Mutating an antibody Fv against a tick BEN domain-containing protein

Target, a BEN domain-containing protein from Ixodidae (possibly one domain of it): MQVHLGSDIHIPADKWQRLIDEPKDTLFVRKAAKAIWGLQNLYNRSITGTACRRYLYKGGGPGTSVKKALTPTKLQALKSAFEQHLEKYPSKVQNTKRRSNVNRYLADMLKVLKR

Starting Fv, heavy and light variable domains: VH: EVQLVESGGGLVQPGGSLRLSCAASGYTFKFFTIHWVRQAPGKGLEWIGGIEPNYGTAIFSPKFKGRFTISADTSKNTAYLQMNSLRAEDTAVYYCARAFGLNYLLYWGQGTLVTVSS VL: DIQMTQSPSSLSASVGDRVTITCRASSSDVIYYLHWYQQKPGKAPKLLIYSATRLQSGVPSRFSGSRSGTDFTLTISSLQPEDFATYYCQQSANGSTFGQGTKVEIK

Here is the predicted structure of the unmutated complex.
């Protein structure tokens, strides 16, 4: 059984129940990313994707160092899940500020995974 | 606070068309699905369909596929139910509802009455 | 297409009674995707129980949900005057389907 997070993005219902019970913003984002992409699929990714222009023009083919963006539909699914987390766990911190931290939490997690 | 307000109900002749609106506020519209549910007088709840506003992807109960369409305008925080080829049995109160979690319908509008009569 | 068979269609009970309402799903896929609503005349439905057994915030603890296989039960442990209403189950595993409803009336 899976939870529909939009645009055919699903996670197992039991994983969703454990995920939505996580009250901490940082841990929620990390657990959601692992559930939506899988740990292996987060390797060598960045939020927006990058290509090294100098590398591409030096006559060598594209190397494995080029980072692919996180899948846009999966990123939107994570943000949808985070909105549900915000509704379940109100805070004195404004939700606008809590939302602004999501990309940073993702970026930090992606850096830890790169090796 | 999450609020949903339906509008556009009224009297329409058989074979006619009508578009209902569901104006949403108090949350980030594009991140939650909106569903349409109807209830004929003295009868139970009947799910029509739902939409993911960010991508415009709609799903429908097989009963309504082909006659009804669901759309959303994220710039207006509004979902729509377009009803065509209306019949007397389509007479009902029409609700919109916003889902949460495993697609349970946590927030509901007040409903708008559609009467299909000659 | 998943069918939800709700029973009974109506019941009469007194304040203080234990009331049980059942929904049977036509598919074993429903598991966590079963939810219970209360509806009073002229009002929109109100969520009581989500994911078969989880109590929605603000709902009195006399309401509970349980599952055995494809059979789901809503229980009101001690019926109160405000509990006279119609109750619906909803599956959300594949699209959505509501049960036919159970009207709980004063005896």
């Amino acid at each position: 059984m899976q939870v529909h997070l939009g645009s055919d993005i699903h996670i197992p219902a039991d994983k969703w129940q454990r995920l939505i019970d996580e009250p901490k913003d940082t841990l929620f984002v990390r657990k959601a990313a692992k559930a939506i992409w899988g740990l292996q699929n987060l390797y060598n990714r960045s939020i927006t994707g990058t290509a090294c222009r100098r590398y591409l023009y030096k006559g060598g083919g594209p190397g494995t160092s080029v980072k692919k963006a996180l899948t846009p539909t999966k990123l939107q699914a994570l943000k949808s899940a985070f909105e549900q987390h915000l509704e379940k766990y109100p805070s004195k911190v404004q939700n606008t500020k809590r939302r602004s931290n999501v990309n940073r939490y993702l970026a930090d997690m992606l850096k830890v995974l790169k090796r | 606070e999450v609020q949903l307000v339906e509008s556009g109900g009224g009297l329409v002749q058989p074979g006619g068309s009508l578009r209902l609106s569901c104006a949403a506020s108090g949350y980030t519209f594009k991140f939650f699905t909106i569903h349409w549910v109807r209830q004929a007088p003295g009868k139970g709840l009947e799910w029509i369909g739902g939409i993911e506003p960010n991508y415009g992807t709609a799903i429908f109960s097989p009963k309504f596929k082909g006659r009804f369409t669901i759309s959303a305008d994220t710039s207006k925080n509004t979902a729509y139910l377009q009803m065509n080829s209306l019949r007397a049995e389509d007479t009902a109160v029409y609700y919109c509802a916003r889902a949460f979690g495993l697609n349970y319908l946590l927030y509901w509008g007040q409903g708008t009455l559609v009467t299909v009569s000659s | 297409d998943i069918q939800m068979t709700q029973s009974p269609s109506s019941l009469s009970a007194s304040v203080g009674d234990r009331v049980t309402i059942t929904c049977r799903a036509s598919s074993s896929d429903v598991i966590y995707y079963l939810h219970w609503y209360q509806q009073k005349p002229g009002k929109a439905p109100k969520l009581l129980i989500y994911s078969a057994t989880r109590l929605q915030s603000g709902v009195p603890s006399r309401f509970s949900g349980s599952r055995s296989g494809t059979d789901f039960t809503l229980t009101i442990s001690s019926l109160q005057p405000e509990d006279f209403a119609t109750y619906y189950c909803q599956q959300s595993a594949n699209g959505s389907t509501f049960g036919q409803g159970t009207k709980v009336e004063i005896k």

The site combined the target's N-terminal strand and flanking loop residues (M1 to S7), a helical stretch from A13 to D21, and a helical face from T73 to K88. The heavy-chain loops mainly faced this last surface, while the light-chain loops met the N-terminus and the stretch around Q17. Antibody residues carry the prefix H: or L: and are numbered sequentially along each chain; residues without a prefix belong to the target.

All structures and changes in binding described here were computed, not measured. Each round mutated the best design so far, called the reference, and was compared with it.

1. H:F31N with L:R54T made predicted binding much weaker. In CDR-H1, H:F31 had rested against K79, S80 and E83, its backbone hydrogen-bonded to S80. In CDR-L2, L:R54 had hydrogen-bonded to Q17 and formed a salt bridge with D21. The variant could not be placed reliably. Losing the ring, the charge or both may have been responsible.

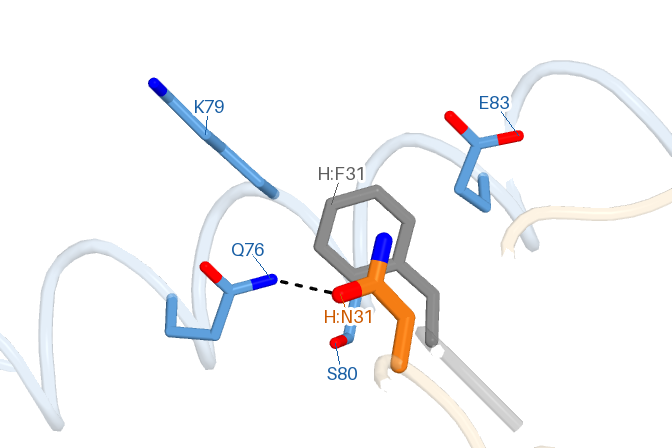
H:F31N near Q76, K79, S80 and E83, with the old side chain gray, the new one orange and target residues blue. Each close-up shows one of several predicted models, with close polar atoms joined by dashes; the text follows the consensus of the predictions, so the two can differ.

2. With L:Y32S and L:Y33K in CDR-L1, predicted affinity decreased sharply. L:Y32 had touched A13, while L:Y33 lay against M1 and hydrogen-bonded to the Q2 backbone. No dependable pose emerged. A small serine and a flexible, charged lysine were probably poor substitutes for aromatic rings on this largely nonpolar patch.

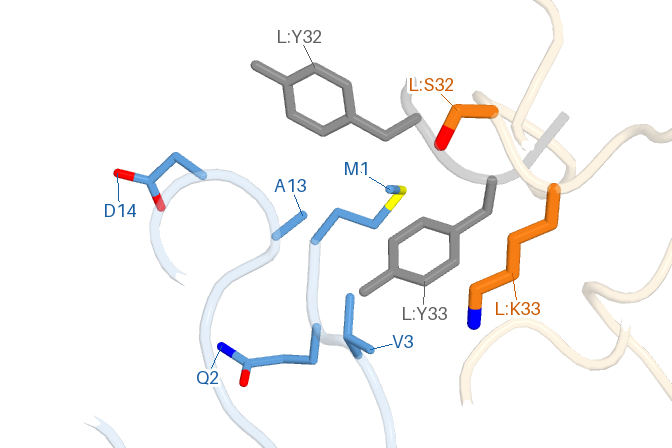
L:Y32S and L:Y33K beside M1, Q2, V3, A13 and D14.

3. The pair L:Y32F and L:R54E left the antibody far less likely to bind, by the model. Its position on the target became uncertain. Phenylalanine removed only a hydroxyl from the ring at A13, whereas glutamate reversed the charge facing D21. Repulsion there was a plausible cause, although the two mutations were not separated.

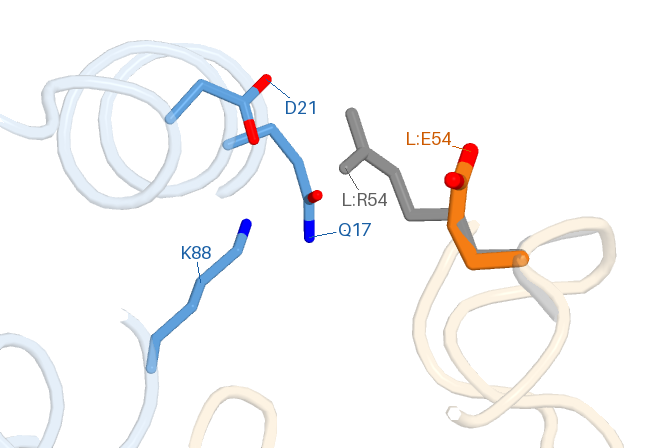
L:R54E with Q17, D21 and K88.

4. Predicted binding was much weaker after H:R98Y and L:Y33T. H:R98, at the base of CDR-H3, had formed a salt bridge with E87, which neutral tyrosine could not reproduce. Threonine was probably too short to reach M1 and the Q2 backbone as L:Y33 had. With no trustworthy complex, neither loss could be singled out.

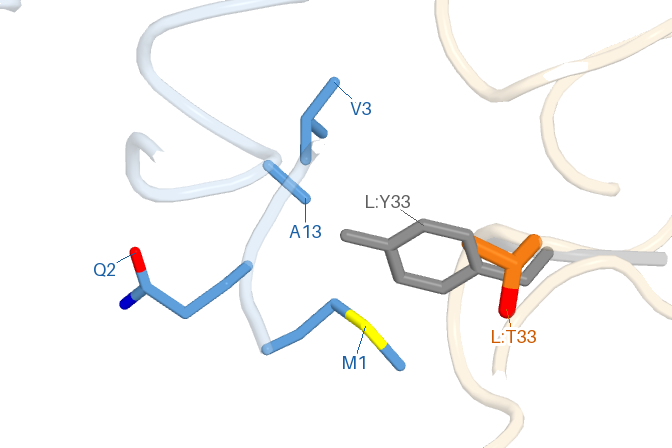
L:Y33T near M1, Q2, V3 and A13.

5. Combining H:F100T and L:Y32L caused a large decrease in predicted affinity. H:F100 in CDR-H3 had lain against Q84 and E87, whose side-chain carbons can support a ring despite their polar tips. Threonine offered much less surface, and leucine replaced the flat ring at A13 with a branched shape. The binding geometry was left unresolved.

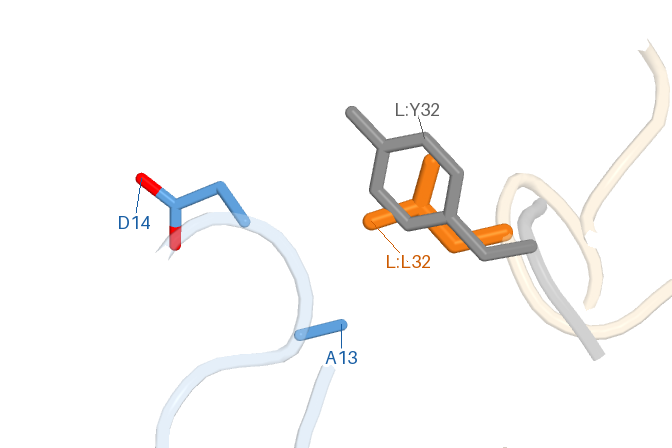
L:Y32L beside A13 and D14.

6. H:T28D together with H:F100N made binding far less likely in the model. H:T28 in CDR-H1 had hydrogen-bonded to E83, so aspartate would have brought two negative charges together. Asparagine also removed the nonpolar bulk against Q84 and E87. Either could explain why no convincing pose was found.

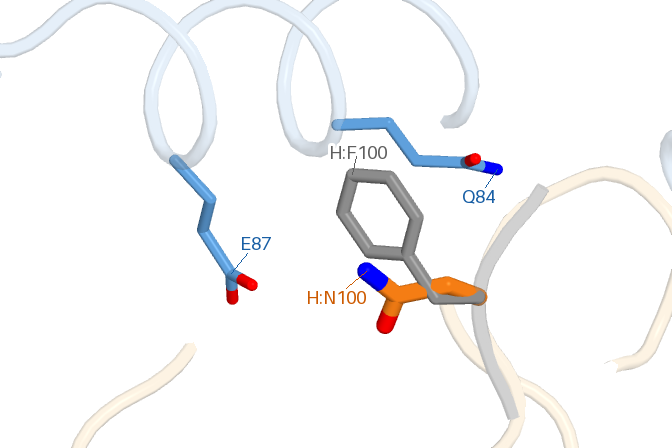
H:F100N with Q84 and E87.

7. The adjacent mutations H:F100W and H:G101R gave much weaker predicted binding. H:G101 had approached closely enough for its backbone to hydrogen-bond to Q84. Adding a long side chain there while enlarging the neighbouring ring may have crowded CDR-H3, though the modelled complex was too uncertain to show this.

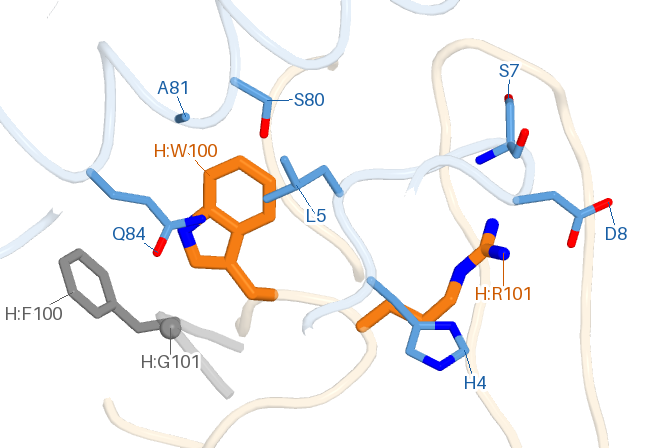
H:F100W and H:G101R among H4, L5, S7, D8, S80, A81 and Q84.

8. With L:D29L alone, in CDR-L1, predicted affinity increased. The aspartate had touched M1, yet the leucine made no lasting contact with the target. Elsewhere, H:E52 traded its contacts with G6 and S7 for a hydrogen bond to H4, H:Y55 reached G6, H:L102 reached A13, and L:R54 lost its hydrogen bond to Q17. These shifts did not clearly explain the gain, though removing the negative charge may have helped. This variant became the reference.

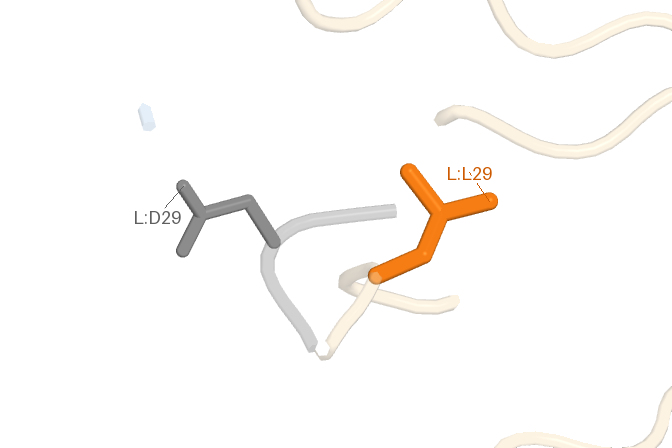
L:D29L, with no target residue close enough to be drawn.

9. Adding L:Y32L and L:Y33F made predicted binding much weaker, and L:D29L alone remained the reference. There, L:Y32 spanned A13, D14 and Q17, while L:Y33 touched M1 and A13 and hydrogen-bonded to the Q2 backbone. The mutations removed the first ring and the second's hydroxyl. Lacking a reliable pose, the variant did not reveal which mattered more.

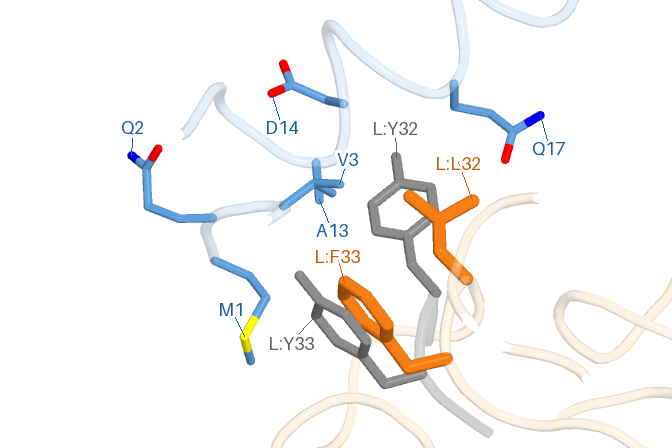
L:Y32L and L:Y33F near M1, Q2, V3, A13, D14 and Q17.

10. The single mutation H:F32I in CDR-H1 decreased predicted affinity greatly. The phenylalanine had sat against E83 and Q84, and with isoleucine the antibody found no well-defined placement. Since both residues are hydrophobic, the result suggested that this spot needed the ring's reach or flat shape.

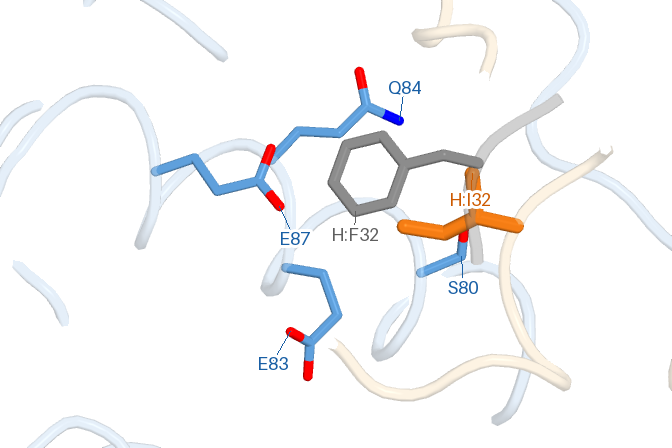
H:F32I with S80, E83, Q84 and E87.

11. A variant carrying H:Y55L and H:F100D was far less likely to bind, by the model. H:Y55 in CDR-H2 had covered G6 and S7, where small residues let a ring approach the backbone. Leucine offered less surface, while aspartate replaced the H:F100 ring with a negative charge near E87. Both were plausible liabilities, and the pose was uncertain.

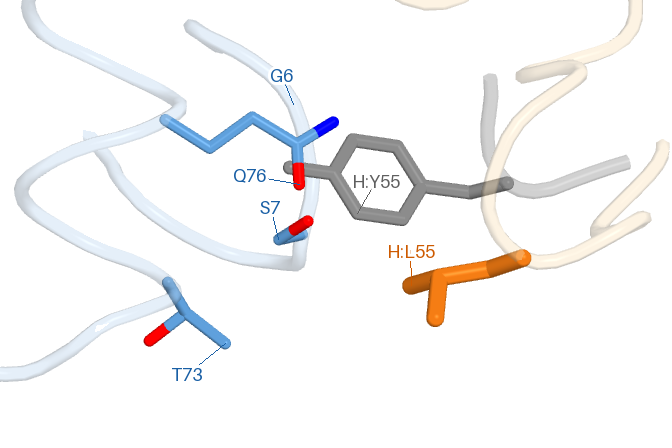
H:Y55L near G6, S7, T73 and Q76.

12. Predicted binding was weaker with H:F100M and L:R54H. Methionine kept the contact with Q84 but lost E87. Histidine touched and hydrogen-bonded to Q17 and avoided arginine's like-charge approach to K88, but gave up the D21 salt bridge. Elsewhere, H:F31 reached Q76 and H:E52 regained its bond to the S7 backbone, while H:T28 lost its bond to E83. Partly preserved chemistry may explain why this decline was milder than the earlier ones.

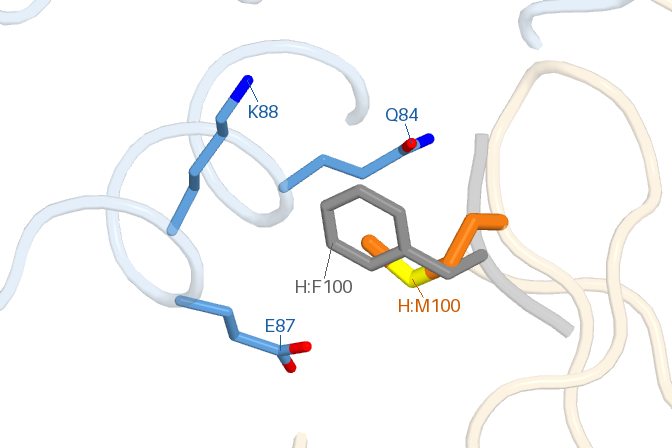
H:F100M beside Q84, E87 and K88.

13. When H:F31Y was paired with L:Y32L, predicted affinity decreased steeply. Tyrosine retained the ring that had lain along K79, S80 and E83, whereas leucine removed the one over A13, D14 and Q17. No credible complex resulted. This third large decline involving L:Y32L cast suspicion on it, although it always had a partner mutation.

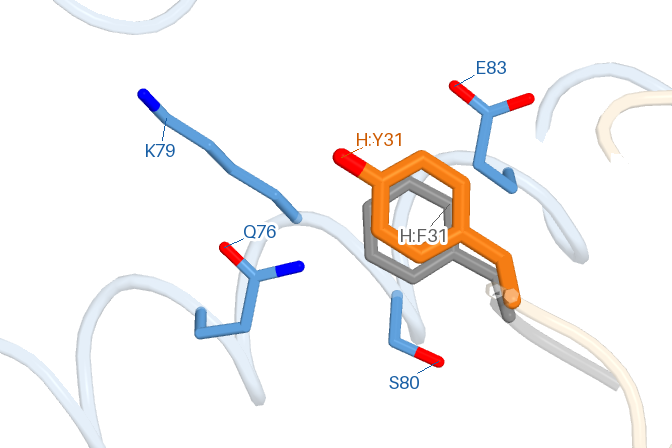
H:F31Y with Q76, K79, S80 and E83.

14. L:Y32P and L:R54W led to much weaker predicted binding. Proline removed the ring facing A13, D14 and Q17 and would have constrained the CDR-L1 backbone. Tryptophan supplied bulk but no charge to pair with D21. The variant could not be positioned with confidence, perhaps because both sides of the Q17 patch were disturbed.

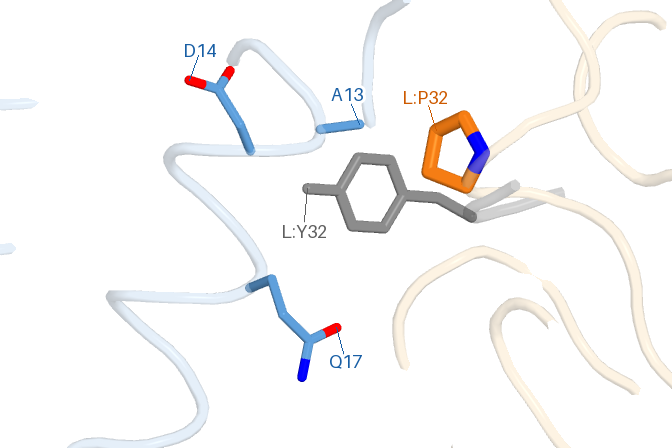
L:Y32P near A13, D14 and Q17.

15. H:F31Y with H:N54V made predicted binding stronger. H:Y31 kept the phenylalanine's contacts and added a hydrogen bond to Q76. In CDR-H2, H:N54 had only grazed Q76, whereas valine settled against it. H:Y55 gained contact with T73 and a hydrogen bond to its backbone, H:T28 pressed against E83, and H:E52 lost its bond to H4. Fuller coverage around Q76 probably helped, but the credit could not be divided. Both mutations joined L:D29L in the reference, and the tolerance of H:Y31 pointed further to L:Y32L in round 13.

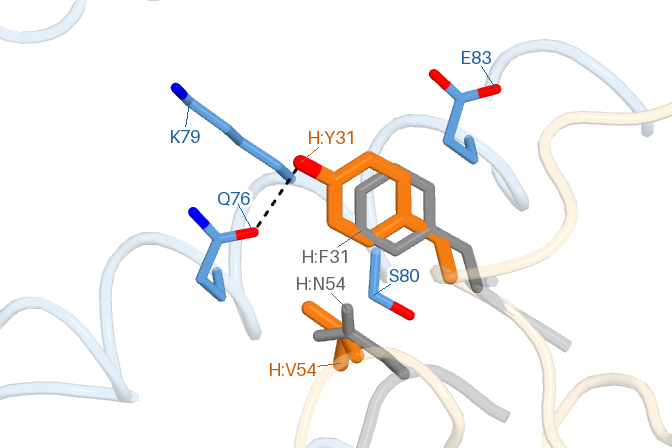
H:F31Y and H:N54V beside Q76, K79, S80 and E83.

16. After L:L29S and L:Y33F, predicted affinity increased. Serine merely brushed M1, where leucine had made no lasting contact. L:F33 lay against V3, a good nonpolar match, giving up tyrosine's contacts with M1, A13 and the Q2 backbone. The H:K30 backbone gained a hydrogen bond to Q76, H:Y55 touched S7, and H:F100 reached L5. Meanwhile H:T28 left E83, and H:Y31 lost its hydrogen bond to Q76. Better nonpolar fit along the strand may have outweighed these losses, though neither mutation was isolated. Both were kept, again implicating L:Y32L in round 9.

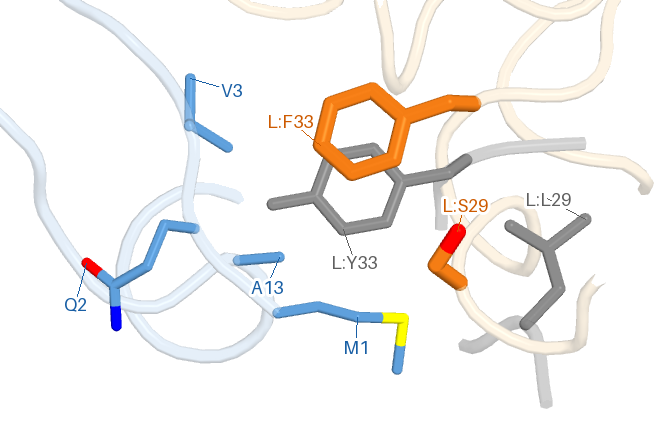
L:L29S and L:Y33F near M1, Q2, V3 and A13.

The round 16 design was the best overall. It differed from the start by H:F31Y, H:N54V, L:D29S and L:Y33F, with much stronger predicted binding and a confidently modelled interface.

Final Fv: VH: EVQLVESGGGLVQPGGSLRLSCAASGYTFKYFTIHWVRQAPGKGLEWIGGIEPVYGTAIFSPKFKGRFTISADTSKNTAYLQMNSLRAEDTAVYYCARAFGLNYLLYWGQGTLVTVSS VL: DIQMTQSPSSLSASVGDRVTITCRASSSSVIYFLHWYQQKPGKAPKLLIYSATRLQSGVPSRFSGSRSGTDFTLTISSLQPEDFATYYCQQSANGSTFGQGTKVEIK

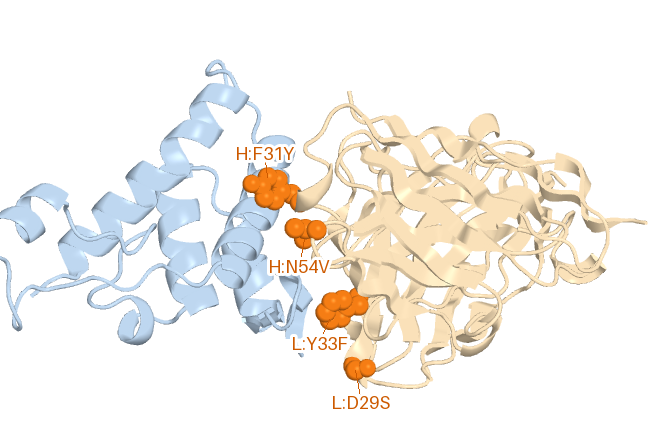
The final complex, with the target pale blue, the antibody pale orange and side chains that differ from the start as orange spheres.

For this target, the predictions favored aromatic rings spread across the site, flanked by two salt bridges. Along the helix from Q76 to Q84, they favored tyrosine or phenylalanine at H:31 and phenylalanine at H:32, where even isoleucine was poorly tolerated. Phenylalanine at H:100 finally lay among L5, W16, S80, A81 and Q84, with H:L102 also against W16. Valine at H:54 and tyrosine at H:55 covered Q76, the tyrosine extending to S7 and T73.

On the light chain, the predictions favored tyrosine at L:32 over A13 and Q17, and a ring at L:33, whose hydroxyl was dispensable in the final design. Neutral residues at L:29 fared better than aspartate. Arginines at H:98 and L:54 supplied the positive charges for E87 and D21.

The changes to avoid were replacing these rings with small, aliphatic or charged side chains, putting acids near D21, E83 or E87, and enlarging H:F100 and H:G101 together. Apart from the results at H:32 and L:29, these preferences rested on paired mutations and modelled contacts, making them less certain for any single position.